User: How does this antibody Fv sit on its target, 50S ribosomal protein L29?

Target sequence: MSTIEKALEFEKTKFKSLSTSERVEISRKAKSLILELNEIYKVKKDDKIMDIMKRLTAIKRKVEKRLLGKHLLNNI

Starting Fv: VH: QVQLVQSGAEVKKPGASVKVSCKAFGYTFTDYDMHWVRQAPGQGLEWVGWIDPDDGAANYAQKFQGRVTMTRDTSISTAYMELSRLRSDDTAVYYCARELPFFYALDIWGQGTMVTVSS VL: DIQMTQSPSSVSASVGDRVTIACRASESIDLALNWYQQRPGKAPQLLIYAANNLQSGVPSRFSGSGSGTDFTLTINSLQPEDFATYYCQQDLSLPLTFGGGTKLEIK

Structure prediction before any mutation:
């Protein structure tokens, strides 16, 4: 599966009721895909790749915001 | 011209709090996450946390959780870091730094604010 | 947390030399590695992001390489203004963590 296909499949996944551990894994996976896409973007300069990178970044920021110290508070 | 300008040096006693400001110039403040990094004299760099200036959400390194608060005032393009219950090992230069989009690389840094904690 | 180890802790070199600085991550971080230069008394400045991307305005004598756990910053044809401390930093996951630094002294 190509990097572009992996990224598109990743962003179709619904991220519901995630544990802290799952949020970390999703954040790291999003980052890895962004880095792989950037290597392709440097060569092809395809705006479609840039758009995918923007959407993955939005996913990464969303799951990371829910990693605030709320984890410690929620785990009484 | 893109730059970050921080408040001046502070001298504090143990147990006090300090609030450092970081004013952004030359770019849309709410478009870039802001990080705080400190450096004790003669030591390396240590990440304190970050804030999304658009919604005010922040994430802190566990070492600082419960003692640090990061806020911002979007009307004056200014981020703040407040560190409470200061101790001598909090003596450091505190930097604000702007995040490069897509990467947590820090592309623009403030000049640093020296915070000295001594009796 | 991902620990970053830099080597050497210091190096002395002459103007015109080629210098390499190593950075190792405690686990694979793919290409999520950034390099900074800090001159004495100054804030750090970004040199390299995503392992091998030169930041705008950074001289081409600087280059980054590596992936996974082992990374290298290379300075070709060392100049007097390159006297500084260099830090690597991983950005795969929070908390962001830095290497201990490498002090480059010009002979």
């Amino acid at each position: 599966m190509s990097t572009i296909e992996k990224a598109l499949e990743f962003e179709k996944t619904k991220f519901k009721s995630l544990s802290t551990s799952e949020r970390v894994e999703i954040s790291r996976k999003a980052k890895s895909l962004i880095l792989e896409l950037n290597e392709i973007y440097k060569v092809k300069k395809d705006d479609k790749i840039m758009d995918i990178m923007k959407r993955l970044t939005a996913i990464k920021r969303k799951v990371e915001k829910r990693l605030l110290g709320k984890h410690l508070l929620n785990n009484i | 011209q893109v730059q970050l300008v921080q408040s001046g040096a502070e001298v504090k006693k143990p147990g006090a709090s300090v609030k450092v400001s970081c004013k952004a110039f030359g770019y849309t403040f709410t478009d870039y996450d802001m990080h705080w990094v400190r450096q004790a004299p003669g030591q390396g760099l240590e990440w304190v946390g970050w804030i999304d200036p658009d919604d005010g959400a922040a994430n802190y390194a566990q070492k600082f959780q419960g003692r640090v608060t990061m806020t911002r005032d979007t009307s004056i393009s200014t981020a703040y870091m407040e560190l409470s219950r200061l101790r001598s090992d909090d003596t450091a230069v505190y930097y604000c730094a702007r995040e490069l989009p897509f990467f947590y690389a820090l592309d623009i840094w403030g000049q640093g604010t020296m915070v000295t904690v001594s009796s | 947390d991902i620990q970053m180890t830099q080597s050497p802790s210091s190096v002395s070199a002459s103007v015109g030399d080629r210098v390499t600085i190593a950075c190792r991550a405690s686990e694979s971080i793919d290409l999520a590695l950034n390099w900074y230069q800090q001159r004495p008394g100054k804030a750090p400045q970004l040199l390299i992001y995503a392992a091998n991307n030169l930041q705008s305005g950074v001289p081409s004598r600087f280059s980054g390489s590596g992936s996974g756990t082992d990374f290298t910053l290379t300075i070709n044809s060392l100049q007097p203004e390159d006297f500084a401390t260099y830090y690597c930093q991983q950005d795969l996951s929070l908390p962001l963590t830095f290497g201990g630094g490498t002090k480059l002294e010009i002979k």

Expert: It lies across a mostly helical surface rich in lysine and arginine. With each chain numbered sequentially, VH Asp33, Asp52 and Asp55 form salt bridges at target Arg61 and Lys65, while VL Glu27 and Asp91 pair with target Arg28 and Lys31. In CDR-H3, VH Phe102, Phe103 and Tyr104 rest against the helices, and VL Asn52 and Asn53 hydrogen-bond to target Lys42. All structures and binding outcomes here are computed, not measured.

User: Is swapping VL asparagine 53 to tyrosine deleterious to binding?

Expert: Yes, it is predicted to be severely deleterious. The CDR-L2 asparagine lies against target Lys42 and hydrogen-bonds to it. With tyrosine, the Fv cannot be placed reliably, so there are no new contacts to compare. The ring may be too large for the space.

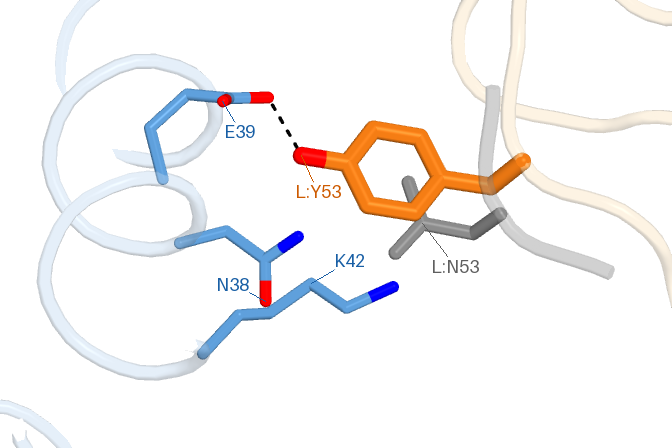
VL asparagine 53 to tyrosine near target Asn38, Glu39 and Lys42, with the old side chain gray, the new one orange and target residues blue. Throughout, dashed lines are the polar contacts of just the one model drawn; some don't hold up in repeat predictions, and the text doesn't count them.

User: Is VH aspartate 52 to asparagine an improvement on the parent sequence?

Expert: No, the two are predicted to be roughly equal, and the parent stays. This CDR-H2 aspartate forms salt bridges with target Arg61 and Lys65, whereas the neutral amide only grazes Lys65. VH Asp33 and Asp55 may supply enough negative charge to cover the loss.

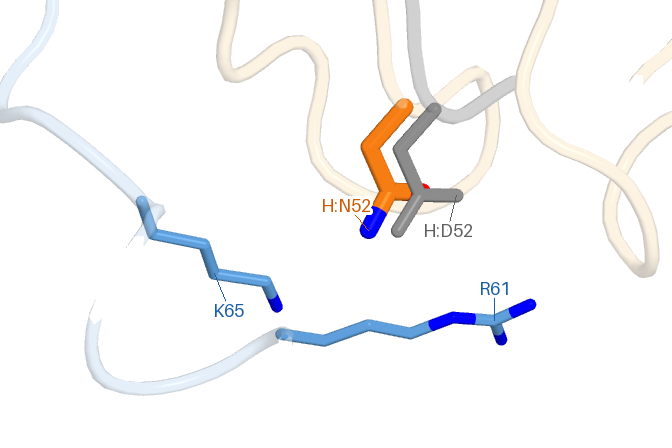
VH aspartate 52 to asparagine, with target Arg61 and Lys65.

User: Does VH phenylalanine 103 to tyrosine make the binder less effective?

Expert: Yes, modelled binding is weaker. Phenylalanine rests against target Leu35 and Asn38. Tyrosine keeps the Leu35 contact and hydrogen-bonds to Asn38, but that bond may not repay the cost of taking a hydroxyl out of water.

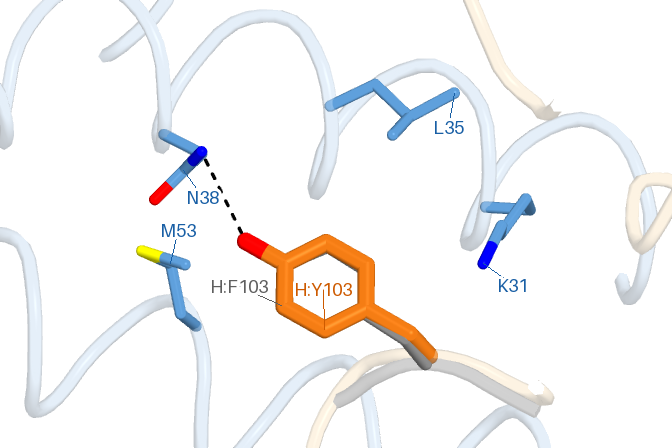
VH phenylalanine 103 to tyrosine, with target Lys31, Leu35, Asn38 and Met53.

User: With VH leucine 106 to phenylalanine, does the binder become less sticky?

Expert: No, it is expected to be about as sticky. Neither side chain makes a lasting target contact from this CDR-H3 position, which probably explains the indifference. Leucine stays.

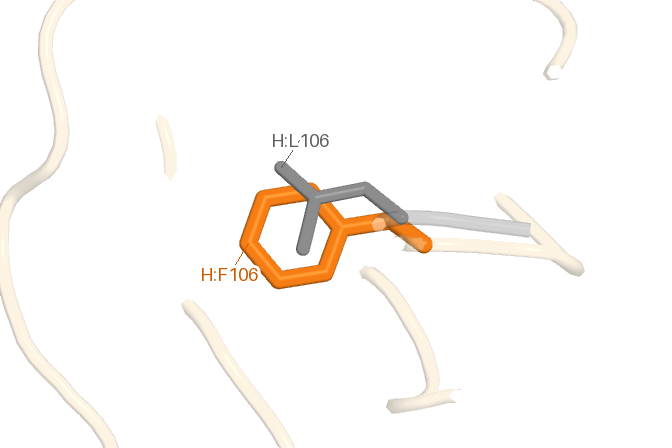
VH leucine 106 to phenylalanine, with no target residue close enough to draw.

User: Is VH tyrosine 104 to aspartate deleterious?

Expert: No, it is predicted to be advantageous, and this design becomes the parent sequence. Tyrosine lies against target Lys60 and Glu64 and hydrogen-bonds to the glutamate. Aspartate instead forms salt bridges with target Lys31 and Lys60, suggesting that a compact acid suits the space between two lysines. A backbone hydrogen bond to target Lys31 also passes from VH Phe102 to Phe103, and VL Asp30 loses its bond to target Ser32.

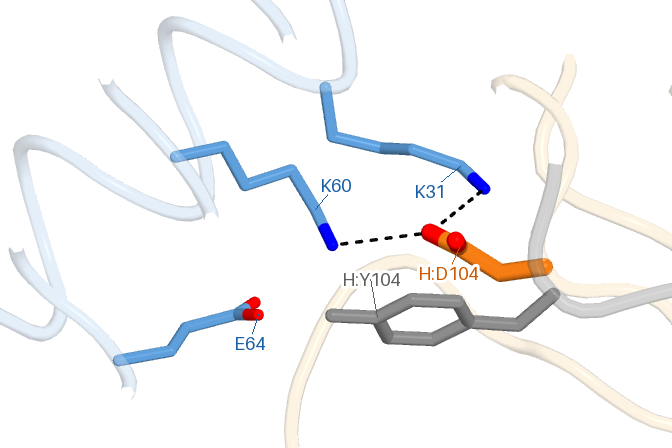
VH tyrosine 104 to aspartate, with target Lys31, Lys60 and Glu64.

User: Does VL leucine 92 to asparagine improve on that parent?

Expert: No, the prediction is a step backward. In CDR-L3, leucine nestles against target Arg28 and Lys31. Asparagine only brushes Arg28, and the Fv shifts, bringing VL Asn53 against target Lys42. Arginine and lysine have long hydrocarbon stems, which probably prefer a nonpolar partner here.

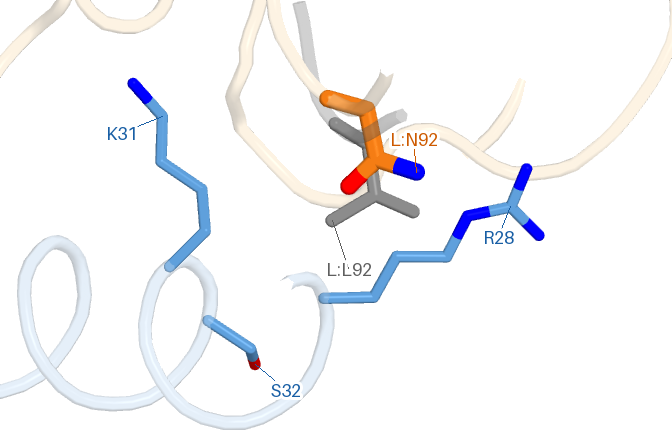
VL leucine 92 to asparagine, with target Arg28, Lys31 and Ser32.

User: Does VL asparagine 52 to phenylalanine render the binder less effective?

Expert: Yes, it is computed to bind less well. This CDR-L2 position trades a hydrogen bond to target Lys42 for a glancing contact with target Glu39. The Fv also moves, costing VH Phe102 its contact with target Thr57 and VH Phe103 its backbone bond to target Lys31. That wider disturbance may account for the decline.

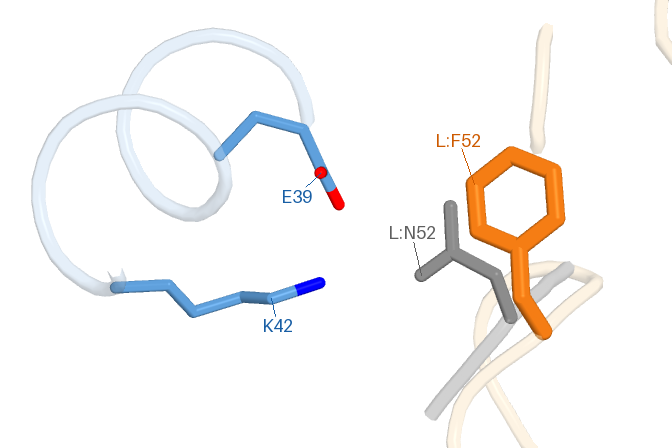
VL asparagine 52 to phenylalanine, with target Glu39 and Lys42.

User: Is the binder less sticky with VL alanine 50 to isoleucine?

Expert: Yes, it is predicted to be less sticky. The CDR-L2 alanine scarcely reaches target Leu35, while isoleucine presses against it. VH Glu99 gains a salt bridge to target Arg61, and VL Asp91 a backbone bond to target Lys31. However, VL Asn52 and VH Phe103 lose their bonds to target Lys42 and Lys31, and VH Phe102 leaves target Thr57. The added bulk seems to disrupt more than it contributes.

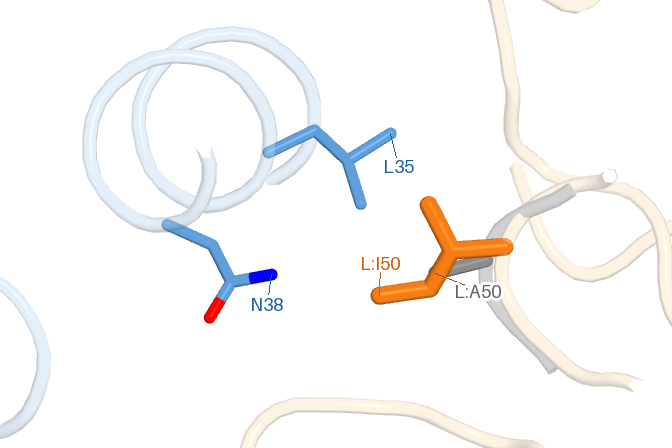
VL alanine 50 to isoleucine, with target Leu35 and Asn38.

User: Does VL aspartate 91 to tryptophan harm binding?

Expert: No, it is neutral in the predictions and is not kept. The CDR-L3 salt bridge to target Lys31 gives way to a backbone hydrogen bond, with the ring lying against that lysine and target Leu35. As the Fv resettles, VH Glu99 pairs with target Lys60, but VH Phe103 loses contacts and VH Asp104 nears the like-charged target Glu64. Gains and losses plausibly cancel.

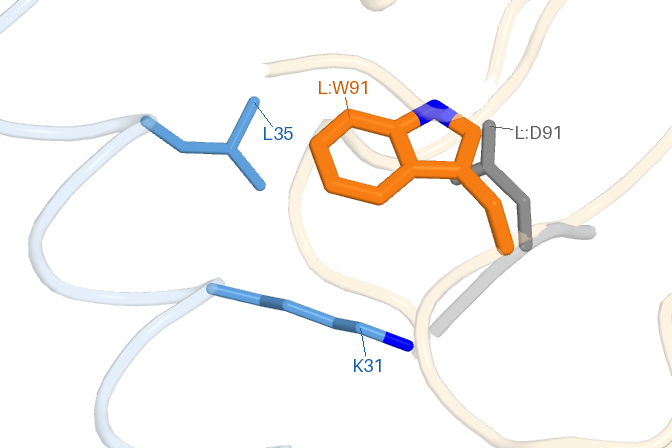
VL aspartate 91 to tryptophan, with target Lys31 and Leu35.

User: Is VH alanine 58 to valine an improvement?

Expert: No, computed binding is roughly equal, so alanine stays. It has no stable target contact from its place in CDR-H2. Valine reaches target Leu68, but touching this loop residue apparently adds little.

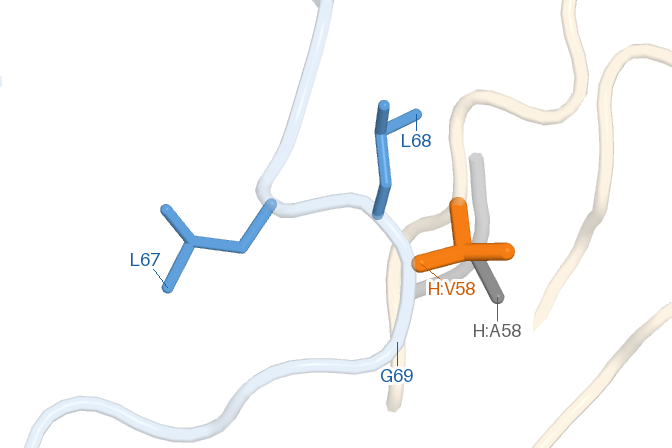
VH alanine 58 to valine, with target Leu67, Leu68 and Gly69.

User: Does VH phenylalanine 103 to leucine make the binder less effective?

Expert: Yes, it is predicted to be less effective. Leucine keeps the backbone bond to target Lys31 and the contact with target Asn38, but loses target Leu35. Added contacts from VL Asp30 and Asn53 do not compensate. Taken with the tyrosine design, this suggests the site favors a ring with phenylalanine's reach and no polar tip.

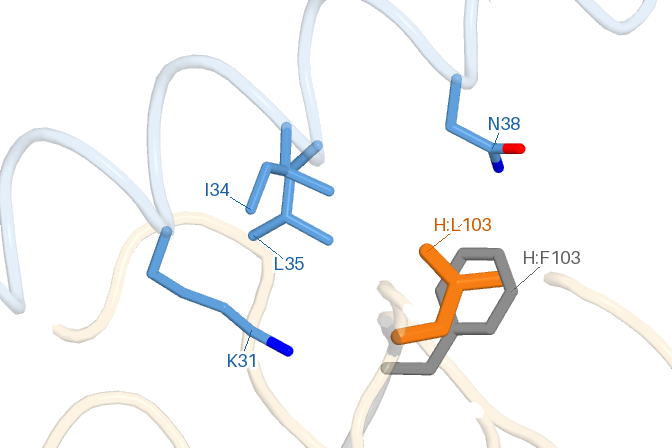
VH phenylalanine 103 to leucine, with target Lys31, Ile34, Leu35 and Asn38.

User: With VL asparagine 52 to arginine, does the binder lose stickiness?

Expert: No, it is modelled as about equally sticky, and the parent is unchanged. Arginine gives up the bond to target Lys42 and only skims target Glu39, while VL Asp30 regains its bond to target Ser32. The asparagine's bond thus looks dispensable, and flexible arginine may be easier to accommodate than phenylalanine.

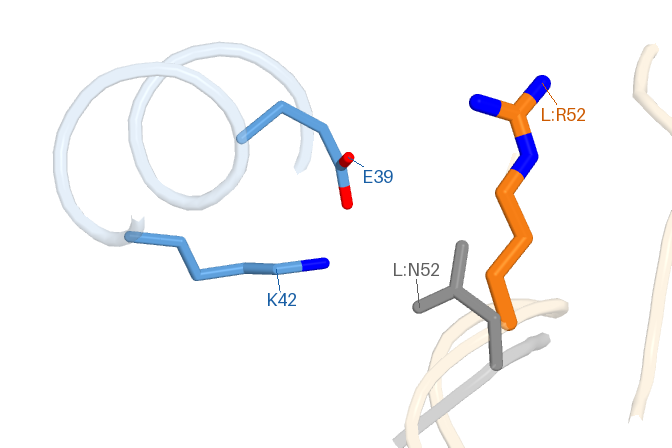
VL asparagine 52 to arginine, with target Glu39 and Lys42.

User: Is VL leucine 92 to phenylalanine deleterious?

Expert: No, it is computed to be advantageous, and it joins VH Asp104 in the parent sequence. Both side chains lie against target Arg28 and Lys31. The Fv shifts, gaining the bond from VL Asp30 to target Ser32 and losing the backbone bond from VH Phe103 to target Lys31. A broad ring may cover the two basic side chains better, which also fits the setback with small, polar asparagine.

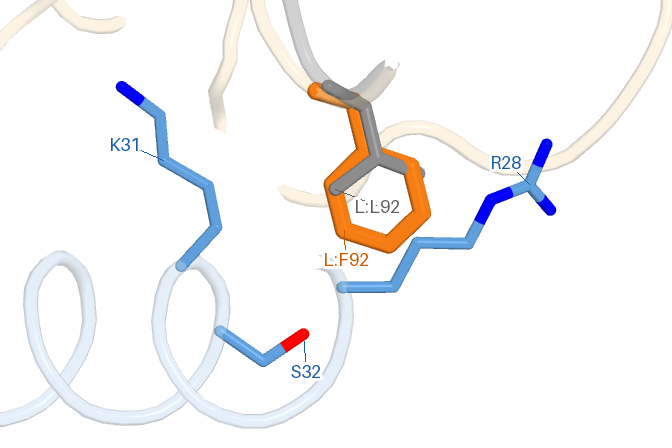
VL leucine 92 to phenylalanine, with target Arg28, Lys31 and Ser32.

User: Does VH alanine 58 to proline improve on this parent sequence?

Expert: No, it is predicted to be roughly equal and is not carried forward. Alanine now just grazes target Arg66 and Leu67, and proline makes no persistent contact. As with valine, this position seems to matter little.

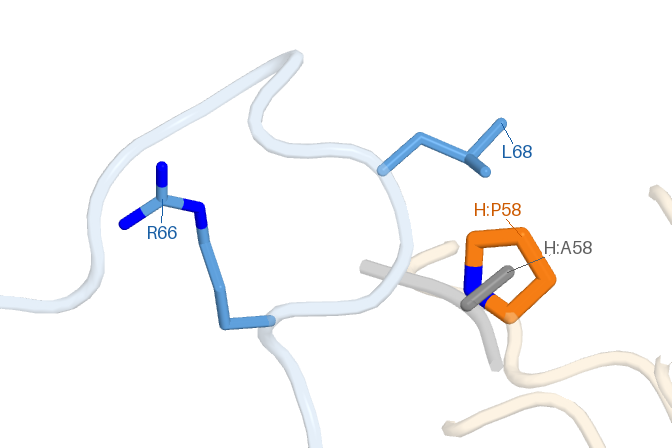
VH alanine 58 to proline, with target Arg66 and Leu68.

User: Does VH phenylalanine 102 to isoleucine render the binder less effective?

Expert: No, it is predicted to be far more effective, and the swap enters the parent sequence. Phenylalanine touches target Met50, Met53 and Lys54, while isoleucine keeps only Lys54. As the Fv repositions, VH Phe103 takes up target Met53 and recovers its backbone bond to target Lys31, and VL Asp30 settles against target Ser32. VH Asn59 and VL Leu94 lose their contacts with target Glu64. The smaller residue may let its neighbor seat better, though the contacts alone do not explain so large a gain.

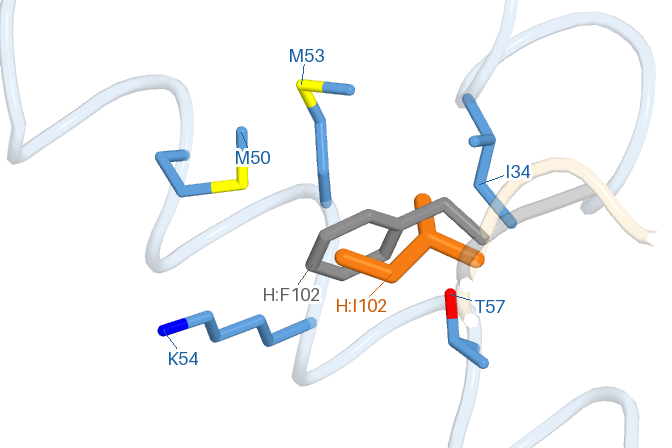
VH phenylalanine 102 to isoleucine, with target Ile34, Met50, Met53, Lys54 and Thr57.

User: With VH aspartate 104 to tyrosine, does the binder become less sticky?

Expert: Yes, it is expected to be less sticky, so aspartate stays. The restored tyrosine lies against target Lys60, Arg61 and Glu64 and hydrogen-bonds to the last. However, the salt bridges to target Lys31 and Lys60 disappear, and VH Phe103 leaves target Leu35. Charge pairing again appears more valuable here than a large contact surface.

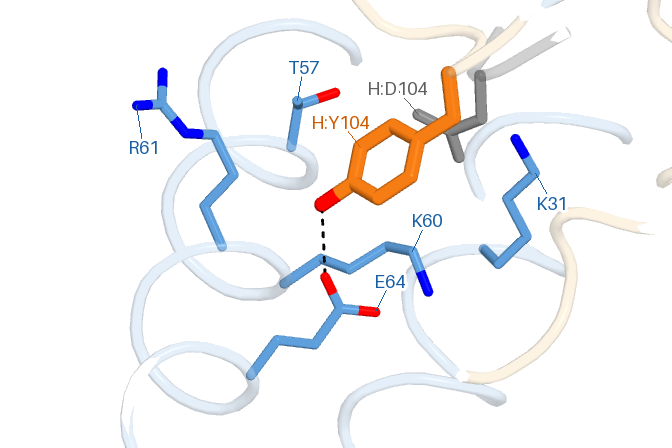
VH aspartate 104 to tyrosine, with target Lys31, Lys60, Arg61 and Glu64.

User: Is VL alanine 32 to isoleucine deleterious?

Expert: Yes, predicted binding is far worse. This CDR-L1 alanine tucks against target Lys31, and the isoleucine design yields no dependable arrangement on the target. Crowding by the branched side chain is plausible, but there are no contacts to confirm it.

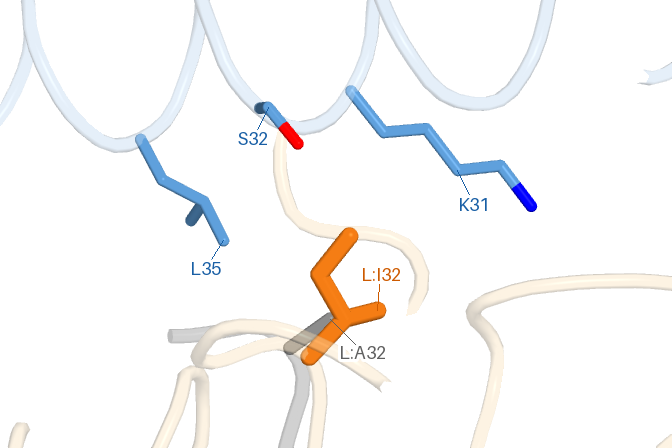
VL alanine 32 to isoleucine, with target Lys31, Ser32 and Leu35.

User: Which design ranks best overall?

Expert: The one combining VH tyrosine 104 to aspartate, VL leucine 92 to phenylalanine and VH phenylalanine 102 to isoleucine. It is predicted to bind far better than the start, with a confidently modelled interface.

Its sequence: VH: QVQLVQSGAEVKKPGASVKVSCKAFGYTFTDYDMHWVRQAPGQGLEWVGWIDPDDGAANYAQKFQGRVTMTRDTSISTAYMELSRLRSDDTAVYYCARELPIFDALDIWGQGTMVTVSS VL: DIQMTQSPSSVSASVGDRVTIACRASESIDLALNWYQQRPGKAPQLLIYAANNLQSGVPSRFSGSGSGTDFTLTINSLQPEDFATYYCQQDFSLPLTFGGGTKLEIK

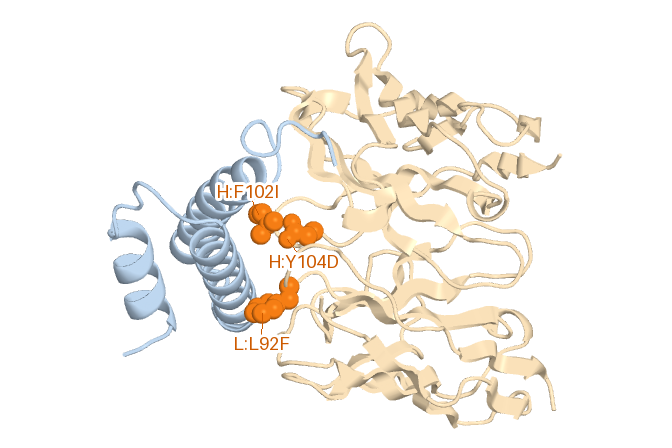
The final complex, with the target pale blue, the binder pale orange and the side chains that differ from the start as orange spheres.

User: What does this target want from a binder?

Expert: The predictions favor acids facing its basic residues, with well-fitted nonpolar side chains alongside. The clearest case for charge is VH Asp104, between target Lys31 and Lys60. VH Asp33, Asp52 and Asp55 meet target Arg61 and Lys65, and VL Glu27 and Asp91 meet target Arg28 and Lys31, although VH Asp52 and VL Asp91 each tolerate the one replacement tried.

For packing, they favor phenylalanine at VH 103 against target Leu35, Asn38 and Met53, isoleucine over phenylalanine at VH 102, and an aromatic ring at VL 92 across target Arg28 and Lys31. VH 58 and 106 offer no predicted gain from the swaps tried.

They argue against enlarging VL Ala32 or Ala50 to isoleucine, placing aromatic rings at VL 52 or 53 near target Lys42, and putting a small polar residue at VL 92. An extra contact does not ensure better predicted binding, so each swap is best judged together with what its neighbors gain or lose.